An arginine at the end of a helix marks this site on a helix-turn-helix transcriptional regulator from Pseudomonadota, and the starting nanobody gathers its CDR3 loop around it. Every gain, loss or lack of change described here, like every structure, is a computed estimate rather than a measurement.

Target sequence: MSPTPLRDQFTKRLKEARLAMGISQRELGRRIGLSEDVVSSRVTRYEQGTSEPDFATAGKMAAELGVPLAYLLADSDVLANVILAAARMPHAEQRRLATELKERAKRSSGAEQAECDSD

Starting nanobody: QVQLQESGGGLVQPGGSLRLSCAASGFTLSDAVMSWVRQAPGEGREWVSFIIVALDFTYYADSVKGRFTIARDNVKNTLYLLMDSLKSDDTAVYYCAKLAIAGAVPGGYYWGQGTQVTVSS

A model of the two together, with the target as the first chain:
Amino acid sequence: MSPTPLRDQFTKRLKEARLAMGISQRELGRRIGLSEDVVSSRVTRYEQGTSEPDFATAGKMAAELGVPLAYLLADSDVLANVILAAARMPHAEQRRLATELKERAKRSSGAEQAECDSD
Amino acid sequence: QVQLQESGGGLVQPGGSLRLSCAASGFTLSDAVMSWVRQAPGEGREWVSFIIVALDFTYYADSVKGRFTIARDNVKNTLYLLMDSLKSDDTAVYYCAKLAIAGAVPGGYYWGQGTQVTVSS
Repeated sequence: MSPTPLRDQFTKRLKEARLAMGISQRELGRRIGLSEDVVSSRVTRYEQGTSEPDFATAGKMAAELGVPLAYLLADSDVLANVILAAARMPHAEQRRLATELKERAKRSSGAEQAECDSD
Repeated sequence: QVQLQESGGGLVQPGGSLRLSCAASGFTLSDAVMSWVRQAPGEGREWVSFIIVALDFTYYADSVKGRFTIARDNVKNTLYLLMDSLKSDDTAVYYCAKLAIAGAVPGGYYWGQGTQVTVSS
């Protein structure tokens, strides 16, 4: 069974975050409350993309790994890293970042040549 | 062990320039998300710039946009903050920070010790 591109990104980031924390698949399963019978097999399947966690389980894994669930789910590496960086900023800084990103998006979507090509 | 050592701070007059350096060890800078964060006396930390190095994404706070430039030298594993047109409002301790993915890093960033920048006439 081949995972989708979105599932590939989720499984990649789940594994990367677990390895960065330095814990085994079994240990992660234990920390989120899976029974000892299934702890390693369940997390293994999540990381391989052969089984998908529900939102509650994905949320517990994200919380245990110290990342927002949105980081795991982001559909590009740029977006994932912006989410992770921002989530760890005070709310005042998040607001400043949001303002700058809106201005950047306006400049990019309004590229001078593209907007002036009405001739 | 992630280690970050800032340098290049000092006393400068308004309108002056400084280049801060952050020597990094224990990780490859080209794979990192790096920040410059400042803290003035009695104030909170302000993210003045960050870069997602591998993806060439940069952010600048409005307060420093057009005056500060984040740069890096991947061979020397060193991050820079080039500061021009300095104002008294820029007086602060400047920290280099690395985004952690996971683990037991409180607050989710590794921090250097900081370097003092003082802009005074």

Numbering runs sequentially along each chain, with no antibody scheme. The arginine is target Arg88, which hydrogen-bonds to the binder's backbone at Ala100, Ile101 and Gly108. CDR3 also reaches target Ala17, Ala20 and Met21, while CDR2 lies across the target helices bearing Val78, Asn81, Val82, Leu97 and Arg104. In the binder's framework, Trp47 rests against target Met89 and Pro90 and makes a backbone hydrogen bond to Glu93. Each mutant alters the binder and is compared with the running best, initially this design.

Phe57→His, in CDR2, is predicted to weaken binding. Phenylalanine lies against target Val82, Leu101 and Arg104; histidine keeps the last two but gives up Val82. A smaller, more polar ring probably covers this largely hydrophobic patch less well. The backbone bond from binder Trp47 to target Glu93 also disappears.

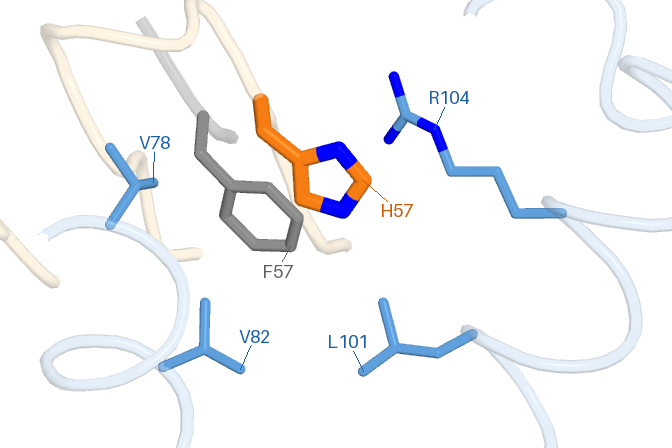
Phe57→His beside target Val78, Val82, Leu101 and Arg104, with the old side chain gray, the new one orange and target residues blue. Throughout, dashed lines are the polar contacts of just the one model drawn; the text counts only contacts that most of the models share.

With Ile101→Val, in CDR3, predicted affinity decreases. Valine still touches target Ala20, but loses Ala17 and the backbone hydrogen bond to Arg88. Alanines project little from a helix, so isoleucine's extra carbon may be needed to span both.

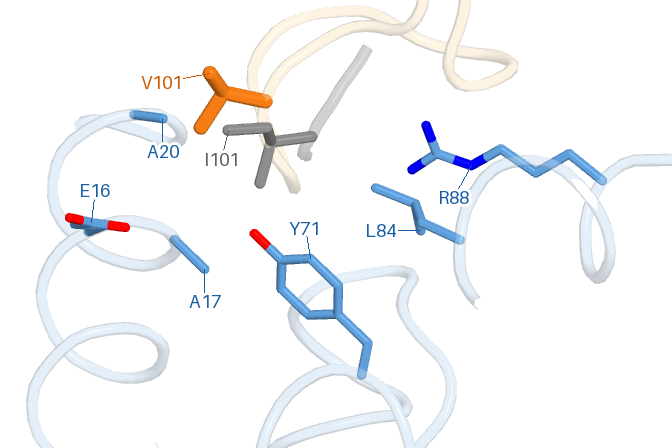
Ile101→Val among target Ala17, Ala20, Tyr71, Leu84 and Arg88.

The CDR3 mutation Gly103→Arg lowers predicted affinity. Glycine only grazes target Met21 and Leu65, whereas arginine settles against Gly66 in a target loop. That contact may not repay the cost of placing a long, charged side chain where the backbone was free to turn.

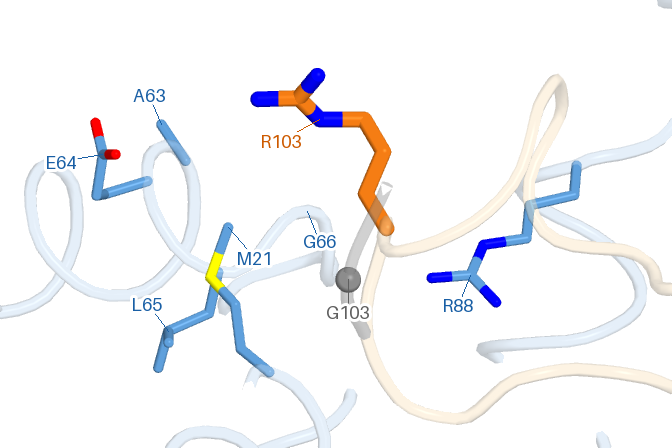
Gly103→Arg near target Met21, Leu65, Gly66 and Arg88.

Asp56→Gly in CDR2 and Ala100→Ser in CDR3 are together predicted to weaken binding. Position 56 has no lasting target contact in either form, and serine preserves the backbone bond to target Arg88. Elsewhere, binder Ile52 shifts from target Asn81 to Val82, which binder Phe57 releases. The effect may be indirect and cannot be assigned to either mutation.

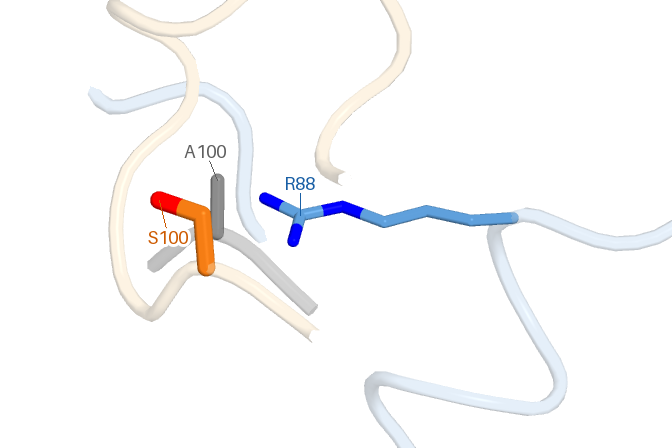
Ala100→Ser next to target Arg88.

Pairing Val33→Gln in CDR1 with Thr58→Tyr in CDR2 sharply decreases predicted affinity. Glutamine meets target Asn81 as valine does, but tyrosine merely brushes target Arg104, and threonine's backbone hydrogen bond to it is gone. Binder Trp47 also loses its bond to target Glu93. These broken bonds are a plausible cause, though neither mutation is tested alone.

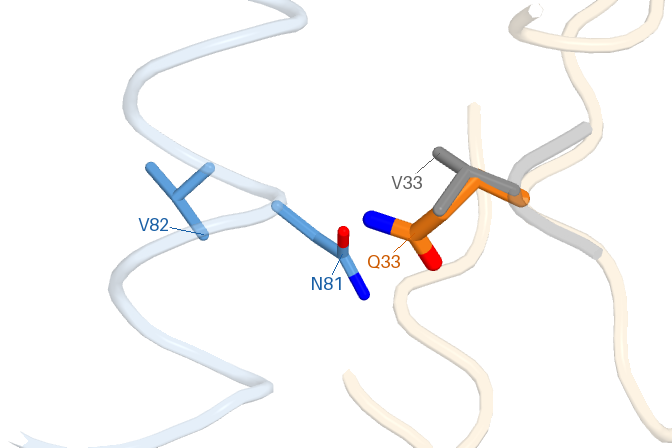
Val33→Gln with target Asn81 and Val82.

Ala100→Ile is predicted to weaken binding greatly. The backbone bond to target Arg88 survives, but binder Trp47 parts from target Met89, Pro90 and Glu93. New CDR2 contacts, including a hydrogen bond from Tyr59 to target Arg96, do not compensate. The branched side chain may tilt the nanobody enough to lift its framework away.

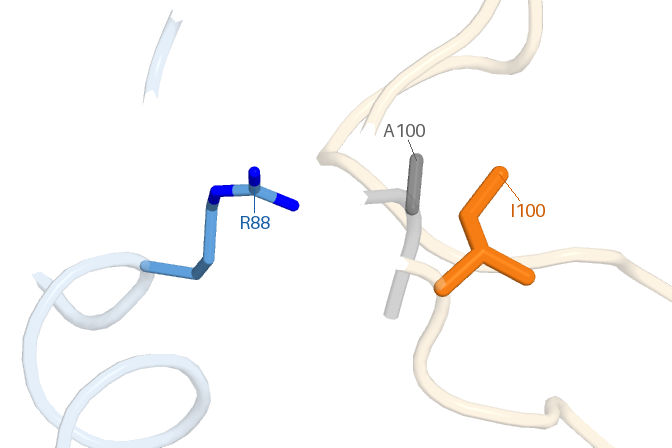
Ala100→Ile beside target Arg88.

For Ala100→Trp, predicted affinity falls steeply. Alanine's backbone engages target Arg88, but the mutant cannot be placed reliably on the target, so its contacts are unknown. There is probably too little room here for an indole ring.

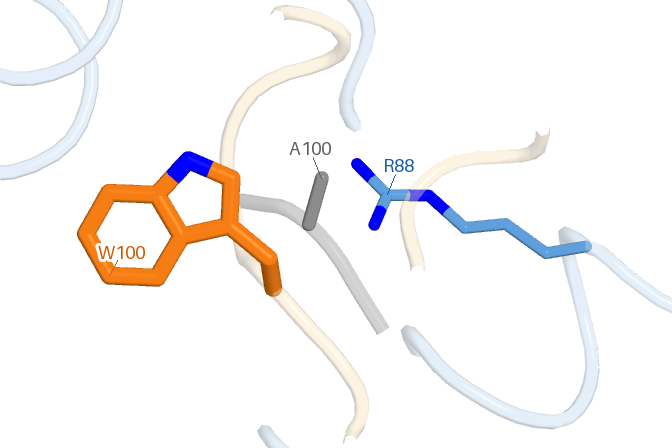
Ala100→Trp shown with target Arg88.

Ala100→Pro brings a large decrease in predicted affinity. No dependable binding arrangement emerges. Proline restricts the backbone and removes its amide hydrogen, which could distort the stretch that meets target Arg88. Across the replacements tried, alanine seems to offer the best combination of small size and ordinary backbone geometry.

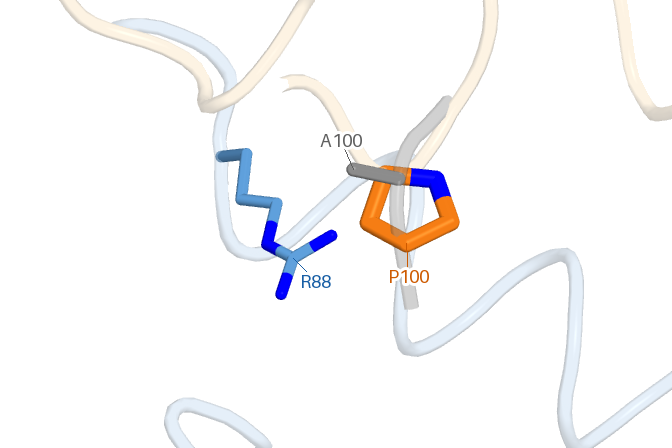
Ala100→Pro, laid onto the earlier design's pose, near target Arg88.

The mutant combining Ile52→Tyr in CDR2 with Gly103→Ser has lower predicted affinity. Tyrosine retains the contact with target Asn81, adds a hydrogen bond to it and reaches Val78, while serine leans on target Gly66. Meanwhile, binder Phe57 loses target Val82 and binder Trp47 loses its bond to target Glu93. Those losses may outweigh the local gains. The starting design remains the running best.

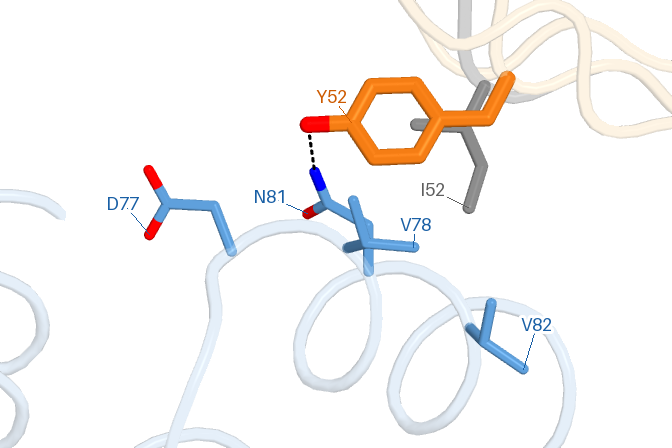
Ile52→Tyr facing target Asp77, Val78, Asn81 and Val82.

Ala102→Asp and Ala104→Asp, both in CDR3, are predicted to strengthen binding greatly. Binder Ala102 touches target Ala20 and Met21; in the mutant, Asp102 keeps Ala20, and position 104, previously without a stable contact, takes over Met21. Binder Ile52 also gains target Val78.

Neither aspartate forms a salt bridge with the target, so the contacts explain little of so large a gain. Negative charge may suit the surroundings of target Arg88, or the aspartates may steady the loop. Their separate contributions are unknown, and both are carried forward in the new running best.

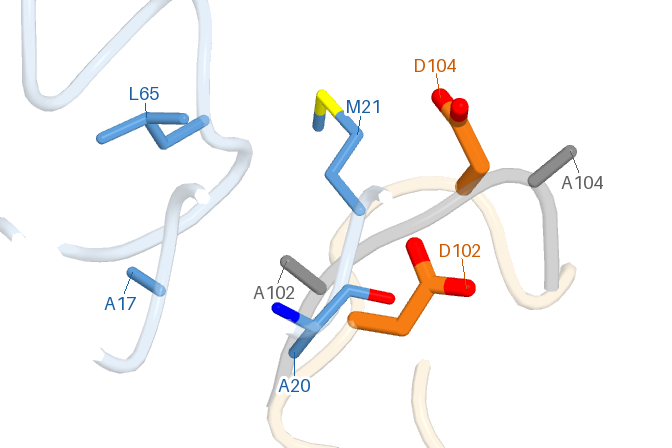
Ala102→Asp and Ala104→Asp alongside target Ala17, Ala20, Met21 and Leu65.

On this background, Phe57→Gln with the CDR3 mutation Leu99→Phe markedly decreases predicted affinity. In the running best, Phe57 covers target Val78, Val82 and Arg104, and Leu99 fits against target Leu84 and Ala85. The mutant's placement is too uncertain to read. Losing an aromatic ring at one patch, crowding the other, or both could be responsible.

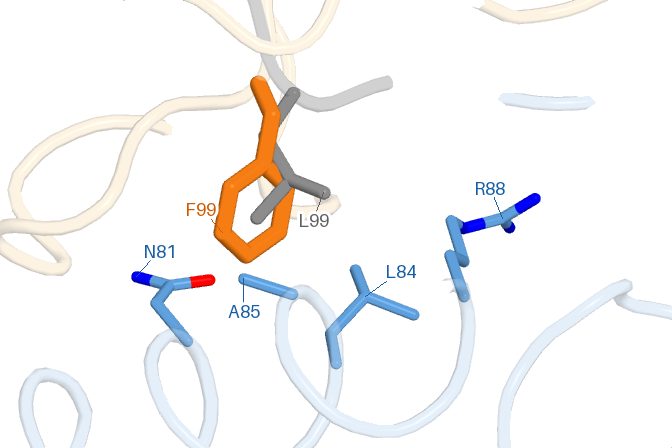
Leu99→Phe near target Asn81, Leu84, Ala85 and Arg88.

Ile101→Phe together with Asp104→Leu is predicted to weaken binding substantially. The mutations replace the side chain spanning target Ala17 and Ala20 and the one touching Met21, and no trustworthy complex results. The ring may be too bulky against that helix, or the lost charge may matter; this pair cannot distinguish the two.

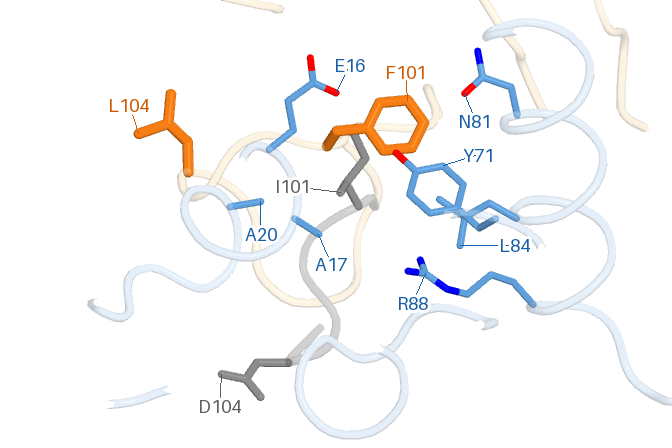
Ile101→Phe and Asp104→Leu with target Ala17, Ala20, Tyr71, Leu84 and Arg88.

With Asp102→Ala and Gly103→Arg, predicted affinity drops sharply. The restored alanine touches target Ala17 instead of Ala20, and arginine replaces glycine's glancing contacts with a hydrogen bond between its backbone and that of target Leu65. In CDR2, Ile52 lets go of target Val78 and Asn81, and Leu55 of target Asp77, suggesting that the reshaped CDR3 shifts the binder. Since Gly103→Arg is unfavorable alone in the starting design, this does not establish the value of Asp102.

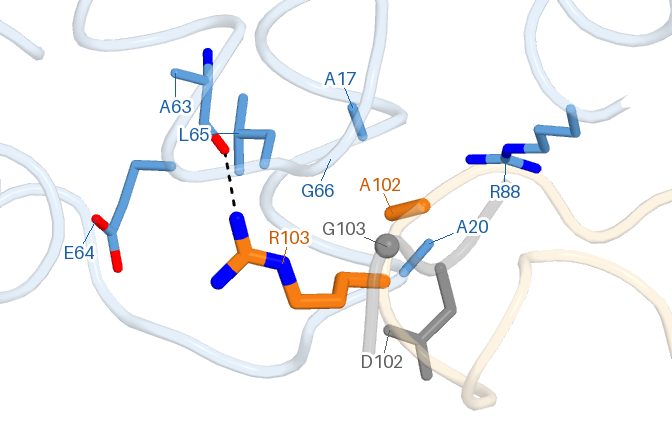
Asp102→Ala and Gly103→Arg among target Ala17, Ala20, Leu65, Gly66 and Arg88.

Tyr59→Ile, in CDR2, is predicted to weaken binding considerably. Both side chains contact target Leu97 and Glu100, but binder Phe57 now also meets those residues and target Leu101, while binder Trp47 loses target Met89, Pro90 and Glu93. The tyrosine ring may set a spacing that lets CDR2 and the framework engage together.

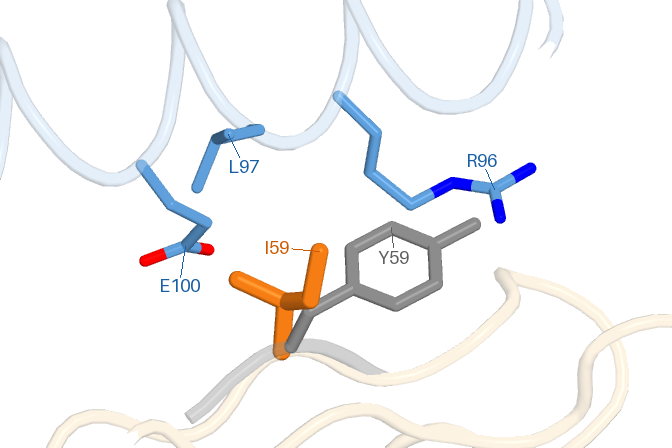
Tyr59→Ile near target Arg96, Leu97 and Glu100, with the old binder laid onto the new pose.

Leu99→Tyr produces a large decrease in predicted affinity. Leucine sits against target Leu84 and Ala85, whereas the mutant has no well-defined position on the target. As with the earlier mutant containing phenylalanine here, a rigid aromatic ring may not fit so close to the helix.

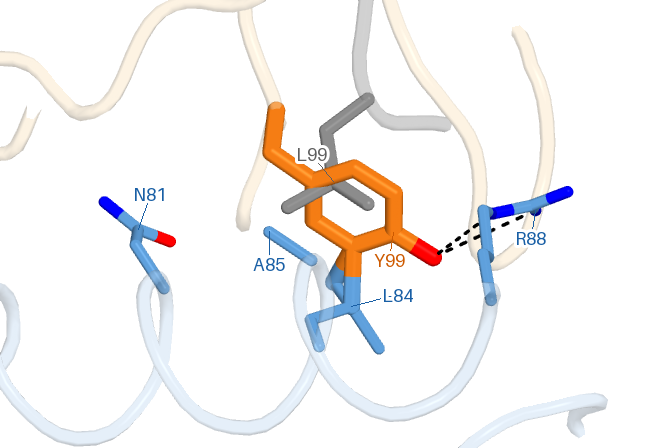
Leu99→Tyr beside target Asn81, Leu84, Ala85 and Arg88.

With Leu55→His, in CDR2, predicted affinity increases. Leucine contacts target Asp77 and Val78, and histidine keeps only Val78. No new bond accounts for the gain, though a polar ring may be better tolerated than leucine near the acidic Asp77. The mutation joins the running best.

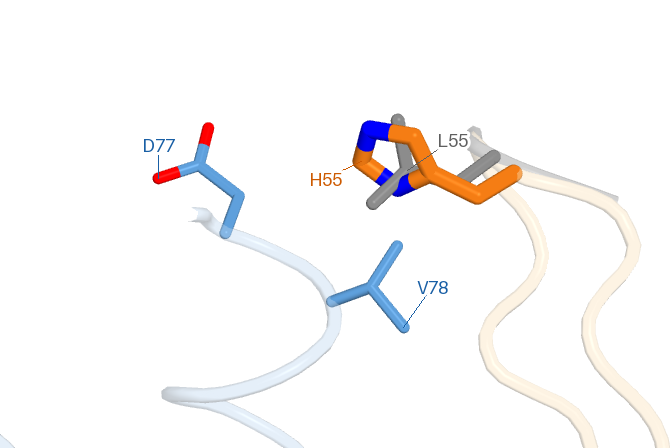
Leu55→His next to target Asp77 and Val78.

The best design overall carries Leu55→His, Ala102→Asp and Ala104→Asp. Its predicted affinity is far higher than that of the start, and its interface is modelled with confidence.

Final sequence: QVQLQESGGGLVQPGGSLRLSCAASGFTLSDAVMSWVRQAPGEGREWVSFIIVAHDFTYYADSVKGRFTIARDNVKNTLYLLMDSLKSDDTAVYYCAKLAIDGDVPGGYYWGQGTQVTVSS

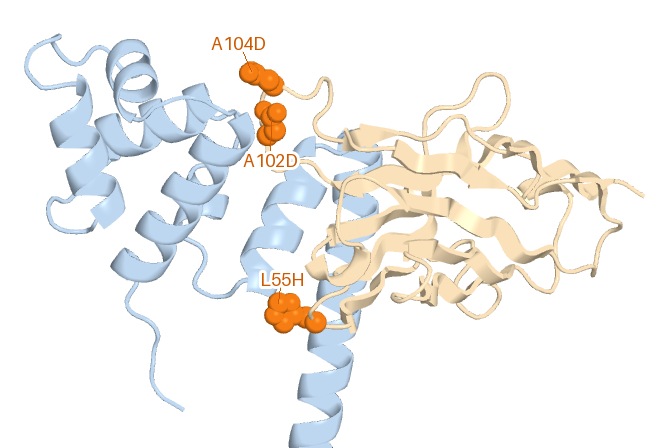
The whole final complex, with the target pale blue, the binder pale orange and side chains that differ from the start as orange spheres.

The predictions favor a binder that holds target Arg88 through the backbone of Ala100 and Gly108, with Tyr109 lying against the arginine. Around this core they prefer aliphatic side chains of the original size: Leu99 on target Leu84 and Ala85, and Ile101 across target Ala17 and Ala20. Further along CDR3, they favor the aspartate pair at 102 and 104 with glycine between.

In CDR2, they favor phenylalanine at 57 over target Val78 and Val82, tyrosine at 59 over target Leu97 and Glu100, histidine at 55, and an intact backbone bond from Thr58 to target Arg104. The final framework has salt bridges from Glu46 to target Arg96 and from Lys65 to target Glu100, though neither is tested by mutation.

They argue against bulk or proline at binder position 100, aromatic rings at 99, a shorter side chain at 101 and arginine at 103. They also discourage changes that loosen binder Trp47 from target Met89, Pro90 and Glu93, a loss that repeatedly accompanies weaker predicted binding even when new contacts form elsewhere.